Interviewer: What surface does this binder cover?

Designer: A stretch of loops and neighbouring helices on uroporphyrinogen-III C-methyltransferase from Myxococcia, where hydrophobic patches and exposed backbone lie beside charged side chains. The binder, a 69-residue minibinder, lays two helices across it. All structures and binding effects here come from computation, not measurement.

Interviewer: The target sequence is MPVAQKGHVYLVGAGPGSVDLITLRGWSLLQTADVAVVDALADPALFQHLPLHIIDAGKRAGNHGLQQAQIHEKLIELAHQGLAVVRLKGGDPFVLGRGSEEALALAQAGVPCEVVPGVSSALAAPTLAGIALTHRGVAEGFSVVSAHVGDGRPPFGPYHERLTLVVVMGVANREQWLPQLLALGYPPQLPMAWITWAARAEQTVLRTTLGACLSDARSAGLRSPSIAVIGPVAAMGQPAIGQL

The starting binder is MSEEEEIMLELEEILDEKKEILREVIKILESGGGNSKENREIERILEEIIRVLNEAEGEIEEEFFERYA

Predicted structure:
């Protein structure tokens, strides 16, 4: 089990919010670090019995770029003070977050950095809802795409019936990106599931189709945080299988 | 659920409700007033407001994602 080294920064994936879904490596580094830099204390049970100092990076001034640069500067400063630093990031540090930017900044500053994988909500949410992203003879692959992009045009590929599509950050702009999928050849009857609050007691699953999604989401009161799974596998899930 | 999470969800709900109301107004303009020049201009203004609300809602959604990735 690794021990956090003085002057090092560890970018640790926290997993999808459940304390027992962090990796053994990530947990061991947290237990031995001097300080953890977190985006929010959304799961205080993770830290309740650890003797480390917690820095909440969620309160920042200015635009998004200035906030991120302040995180980079803080990590570098703590490491230069000779502290063993964990930078705790939700899910996996390199999946649709800014962990690669943090790792690059640390490398450019000459700070030793290790990245510890975590379970991305893109994988965990379907699993915990009992929906397999792949199934022999049905789906032999999947893609994960963020619907929250600056130009409003998420980089969806054309429809392939054996590729499951997972959409993250798709609640707010669903009226824009769902028509884009239809234009790319996705059938209106294609099964779709929204998994909300995965890995939490509040977890719910909305089952719908692409064509019915806007109406069904409105009726169900769909809100963040939700992960969408699109493809035939979304109709195959059994909720009891995914329960903790 | 934390108080902060509840506040964020309430804000998301309010933004989503206002977008829905504006979309219903647009439907009324299209069905009741035809496609007059004035109605198309009002629709453009309402769509711009919807876009701003969508950006605000997207920021709330991104905050949730950063916490749960």
């Amino acid at each position: 089990m690794p021990v956090a080294q003085k002057g090092h920064v560890y970018l640790v994936g926290a997993g999808p919010g459940s304390v027992d879904l962090i990796t053994l490596r990530g947990w061991s580094l947290l237990q031995t670090a001097d300080v953890a830099v977190v985006d929010a204390l959304a799961d205080p049970a993770l830290f309740q019995h650890l003797p480390l100092h917690i820095i909440d990076a969620g309160k920042r001034a200015g635009n998004h770029g200035l906030q991120q640069a302040q995180i980079h500067e803080k990590l570098i400063e703590l490491a230069h003070q000779g502290l063993a630093v964990v930078r705790l990031k939700g899910g996996d540090p390199f999946v649709l977050g800014r962990g690669s930017e943090e790792a690059l900044a640390l490398a450019q500053a000459g700070v030793p950095c290790e990245v510890v994988p975590g379970v991305s909500s893109a994988l965990a949410a379907p699993t915990l809802a009992g929906i397999a992203l792949t199934h022999r003879g049905v789906a032999e692959g999947f893609s994960v795409v963020s619907a929250h992009v600056g130009d409003g045009r998420p980089p969806f590929g054309p429809y392939h019936e054996r590729l499951t599509l997972v959409v993250v950050m798709g609640v707010a702009n669903r009226e824009q990106w769902l028509p884009q999928l239809l234009a790319l050849g996705y059938p209106p009857q294609l099964p779709m599931a929204w998994i909300t609050w995965a890995a939490r007691a509040e977890q719910t699953v909305l089952r719908t189709t692409l064509g019915a999604c806007l109406s069904d989401a409105r009726s169900a009161g769909l809100r963040s945080p939700s992960i969408a799974v699109i493809g035939p596998v979304a109709a195959m899930g059994q909720p009891a299988i995914g329960q903790l | 659920m934390s108080e902060e999470e509840e506040i964020m969800l309430e804000l998301e709900e309010i933004l989503d409700e206002k977008k829905e109301i504006l979309r219903e107004v647009i439907k009324i303009l299209e069905s009741g007033g035809g496609n007059s020049k004035e109605n198309r201009e009002i629709e453009r203004i309402l769509e711009e407001i919807i876009r701003v609300l969508n950006e605000a809602e997207g920021e709330i959604e991104e905050e949730f994602f950063e916490r749960y990735a």

Each mutant is compared with the best design so far. In the binder's second helix, F64 rests against the target's W197, S224 and P225. What is the expected affinity change for F64Y?

Designer: A predicted decrease. Tyrosine keeps those neighbours, but elsewhere the binder's D16 loses its salt bridge to the target's R174. The added hydroxyl may suit this largely nonpolar spot poorly, though the local contacts don't show why.

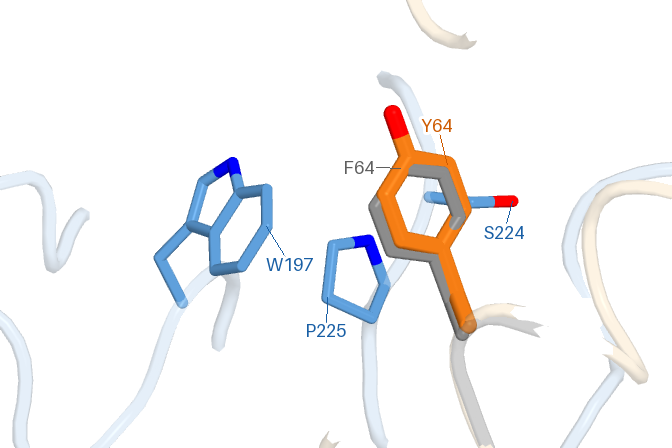
F64Y beside the target's W197, S224 and P225, with the old side chain gray, the new one orange and target residues blue. Dashes in these pictures mark polar contacts in a single prediction; the text counts only contacts that most of the models share.

Interviewer: L9, in the binder's first helix, only grazes the target's W197, R223 and S224. Could L9D give a tighter hold?

Designer: No, the predicted hold stays similar. Aspartate just brushes R223 and forms no salt bridge, so the position seems peripheral.

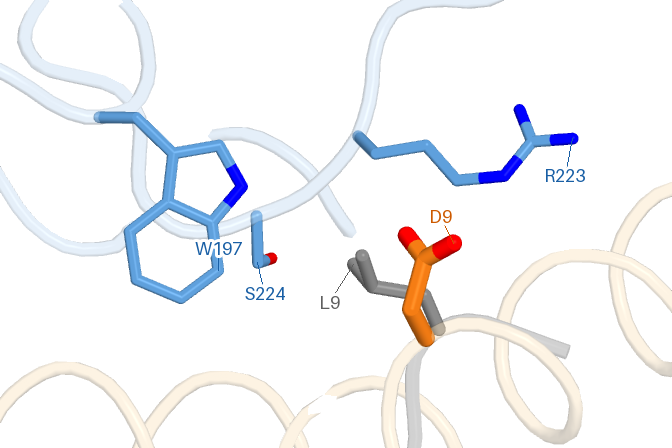
L9D with the target's W197, R223 and S224.

Interviewer: The binder's E20 pairs with the target's R218. Its E61 lies against M169 and V171 and hydrogen-bonds to the backbone of G170, V171 and A172, while its E62 bonds to H148. Is E20N+E61I+E62L a gain-of-affinity combination?

Designer: No, it sharply reduces predicted affinity, and no reliable bound arrangement emerges. Isoleucine cannot accept hydrogen bonds from that target loop as glutamate can, which may matter, but any of these mutations could contribute.

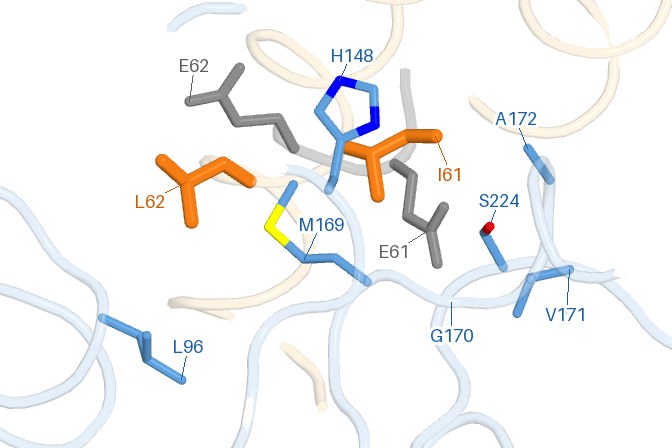
E61I and E62L near the target's H148 and the M169 to A172 loop.

Interviewer: The binder's E5 touches the target's W197 and forms a salt bridge with R200, and E61 holds that same loop. In which direction does E5D+E61I push binding?

Designer: Steeply downward in the prediction, again with no trustworthy placement. Both mutants share E61I, which suggests that the glutamate is an anchor, although neither isolates it.

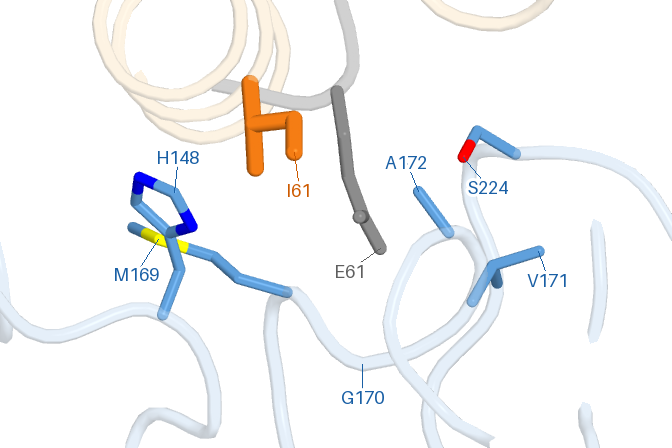
E61I beside the target's H148, M169, G170, V171 and A172.

Interviewer: G58, in the binder's second helix, hardly reaches the target's H148 and A172. Does G58K reduce affinity?

Designer: No, it raises the predicted affinity, and this becomes the best design so far. Lysine lies against H148, and the binder's E61 now hydrogen-bonds to that histidine too. A long side chain probably fills empty space, and lysine also favors a helix more than glycine does.

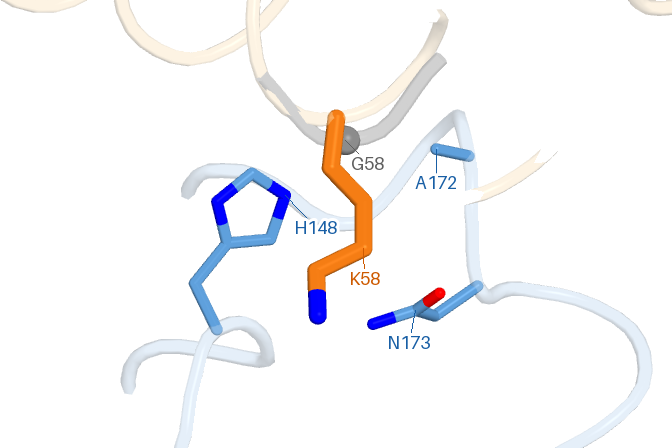
G58K with the target's H148, A172 and N173.

Interviewer: The binder's K19, in the first helix, hydrogen-bonds to the backbone of the target's A172. Say what K19M does to the interaction.

Designer: Nothing notable; the modelled interaction holds, and K19 stays. Methionine makes no lasting contact, but the binder's N54 picks up a bond to A172, perhaps compensating.

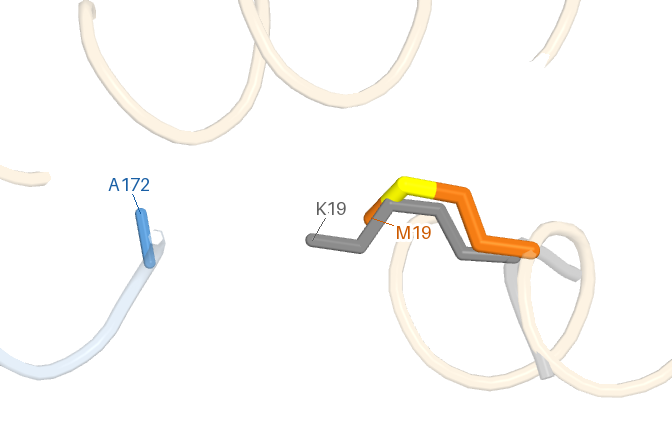
K19M near the target's A172.

Interviewer: The binder's N54 skims the target's A172 and N173, F65 sits on L96, V168 and M169, and the terminal A69 bonds through its backbone to S121. What change is expected for N54I+F65W+A69G?

Designer: A predicted increase, so all three are carried forward. I54 settles against N173. W65 keeps the hydrophobic contacts and adds a hydrogen bond to the backbone of L96, which phenylalanine's ring cannot donate. G69 bonds to S120 as well as S121, and the binder's Y68 reaches the target's P16 and G17. The tail seems better seated, but the credit belongs to the set.

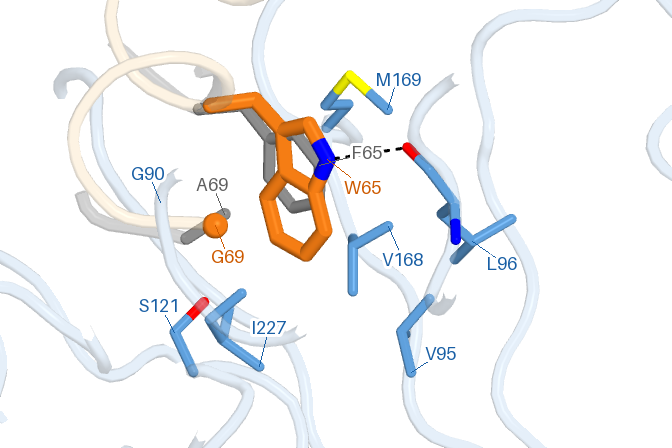
F65W and A69G among the target's L96, S121, V168 and M169.

Interviewer: S2, at the binder's other end, has no stable contact with the target. Could S2T tighten the hold?

Designer: No, the computed hold is much the same. Threonine makes no lasting contact either, as one might expect of a conservative swap off the interface.

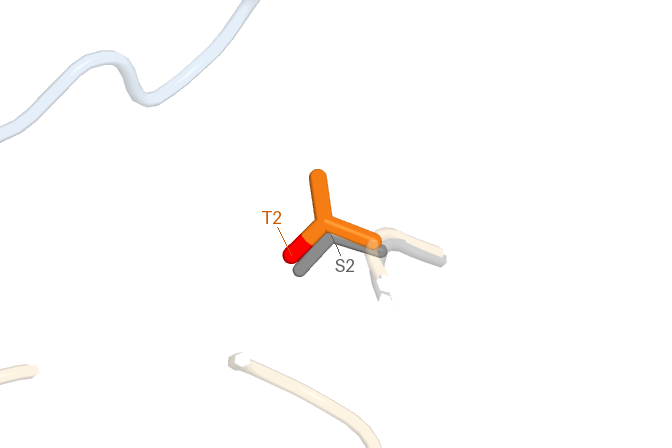
S2T, with no target residue close enough to draw.

Interviewer: The binder's W65 covers the target's L96, V168 and M169 and bonds to the L96 backbone. Is W65T a gain-of-affinity substitution?

Designer: No, it lowers predicted affinity, so tryptophan stays. Threonine reaches only M169, and the binder's Y68 and G69 lose some contacts. This patch appears to need a large ring, which may also steady the tail.

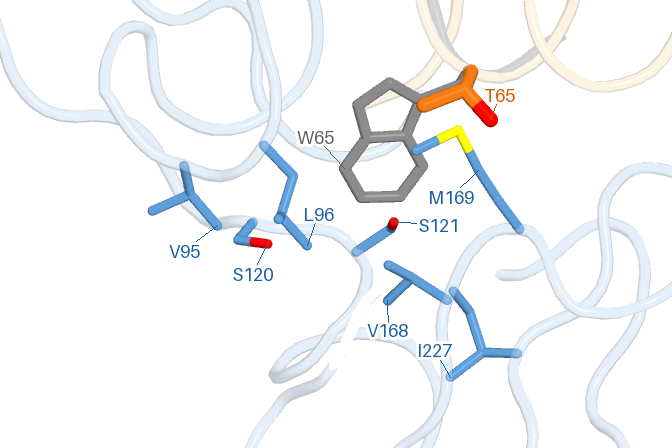
W65T with the target's L96, V168 and M169.

Interviewer: Back to the binder's F64, on the target's W197, S224 and P225. Which way does F64V push binding?

Designer: Far downward, as modelled. Valine touches only P225, and the binder's Y68 slips off P16 and G17. It is probably too short to span the site.

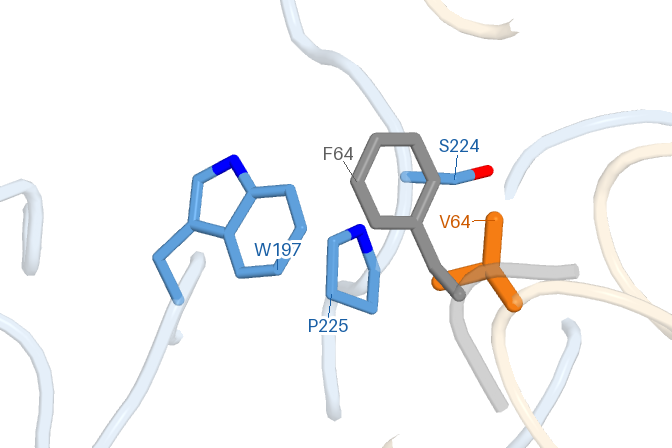
F64V against the target's W197, S224 and P225.

Interviewer: The binder's E12 lies along the target's R223 and S224 and hydrogen-bonds to S224, including its backbone. E63 is at the fringe of A40 and K59, and F64 sits as before. Does E12V+E63S+F64G reduce affinity?

Designer: Yes, the predicted reduction is large. V12 keeps R223 but loses the hydrogen bonds, S63 scarcely meets K59, and G64 has no lasting contact. Removing the ring could explain much of it, given F64V, but the shares can't be separated.

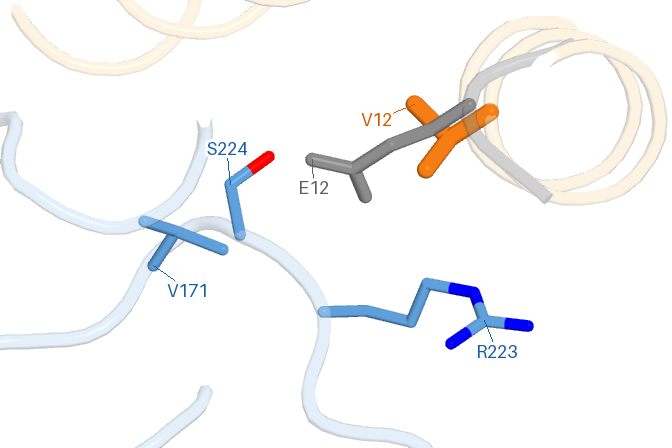
E12V near the target's V171, R223 and S224.

Interviewer: Say what F64I does, in place of that ring on W197, S224 and P225.

Designer: It loosens the predicted interaction. Like valine, isoleucine retains only P225. Being hydrophobic seems insufficient here; the flat shape and reach of phenylalanine probably count too.

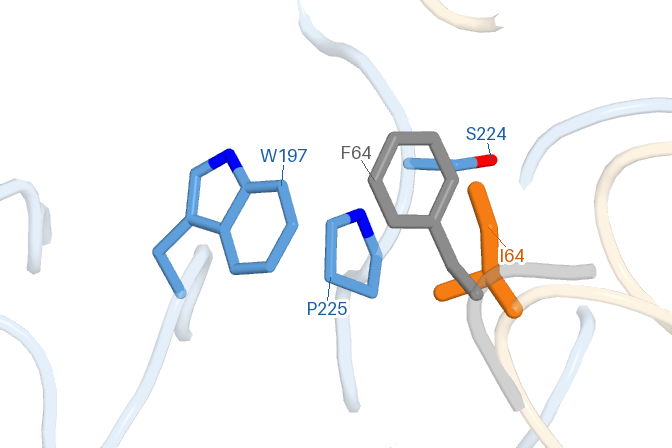
F64I with the target's W197, S224 and P225.

Interviewer: In the first helix, the binder's E4 just brushes the target's R60, and E12 bonds to S224. E20 pairs with R218 but sits near the like-charged E175. What is expected for E4L+E12Q+E20G?

Designer: No predicted change to speak of, so none is kept. L4 finds the target's A40 and L41, Q12 preserves the bond to the S224 backbone, and G20 loses contact. Gains and losses may cancel, or the charges at 12 and 20 may be dispensable.

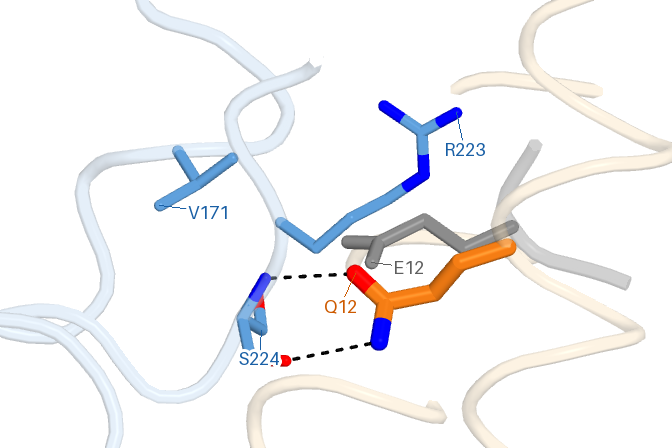
E12Q beside the target's V171, R223 and S224.

Interviewer: The binder's E20 still lies between the target's R218 and E175, its R23 forms a salt bridge with E175, and its E43 makes no regular contact. Could E20H+R23Y+E43I give a tighter hold?

Designer: Yes, a tighter hold is predicted, and this is now the best design so far. H20 lies against R218 and hydrogen-bonds to it, Y23 rests on E175, and I43 stays off the target. The binder's D16 also regains its salt bridge to R174. Relieving repulsion near E175 while keeping contact with R218 may help, but no mutation is isolated.

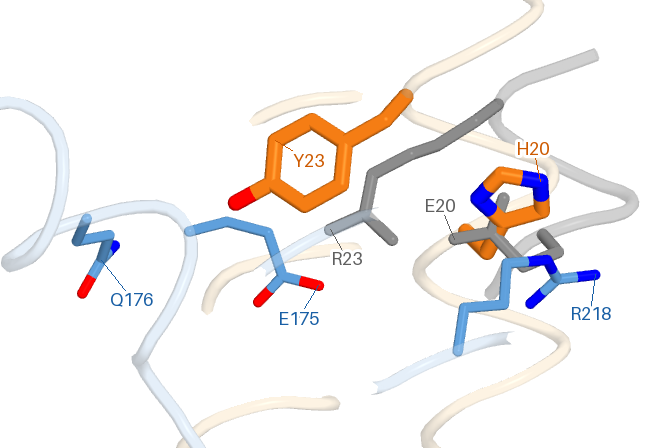
E20H and R23Y with the target's E175, Q176 and R218.

Interviewer: In the second helix, the binder's E57 touches the target's A172, and E66 sits close to the negatively charged D39. Is E57M+E66L a gain-of-affinity pair?

Designer: Yes, predicted affinity improves, and both are kept. M57 stays on A172, while L66 lies against D39 and makes a backbone hydrogen bond with the target's G90. Plausibly methionine suits the nonpolar alanine and leucine removes a charge clash, though their effects are only seen together.

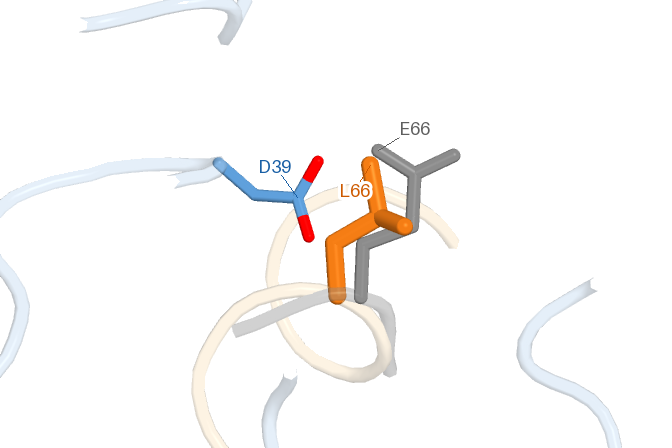
E66L beside the target's D39.

Interviewer: Which design is best overall?

Designer: That last one, combining E20H+R23Y+E43I+N54I+E57M+G58K+F65W+E66L+A69G. It is predicted to bind far better than the start, with a confidently modelled interface.

Its sequence is MSEEEEIMLELEEILDEKKHILYEVIKILESGGGNSKENREIIRILEEIIRVLIEAMKEIEEEFWLRYG

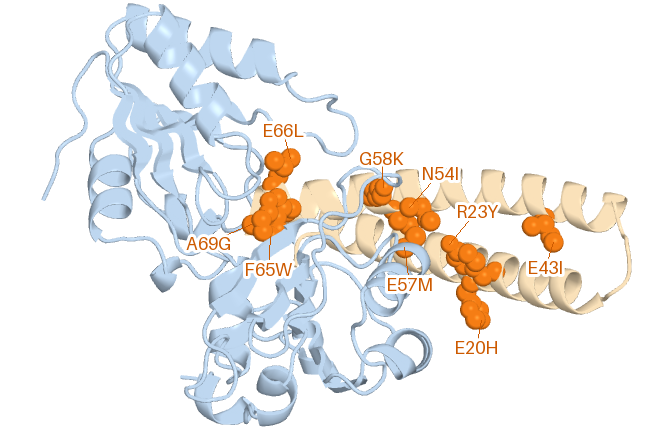
The whole final complex, with the target pale blue, the binder pale orange and side chains that differ from the start as orange spheres.

Interviewer: So what does this target want from a binder?

Designer: The predictions favor an interface carried by the end of the second helix. That means phenylalanine at 64 against the target's W197 and P225, tryptophan at 65 on L96, V168 and M169, and lysine at 58 beside H148. Glutamate at 61, bonding to the G170 to A172 backbone, looks important too.

From grouped mutations, they more tentatively favor hydrophobic side chains at binder positions 54, 57 and 66, glycine at 69, and polar rings at 20 and 23 facing the target's R218 and E175. A hydrogen-bonding side chain at 12 seems to suit S224, while 2, 9 and 19 tolerate the swaps tried.

They argue against shrinking 64 or 65, adding a hydroxyl at 64 and, less certainly, making 61 hydrophobic or placing acidic side chains beside the target's D39 and E175.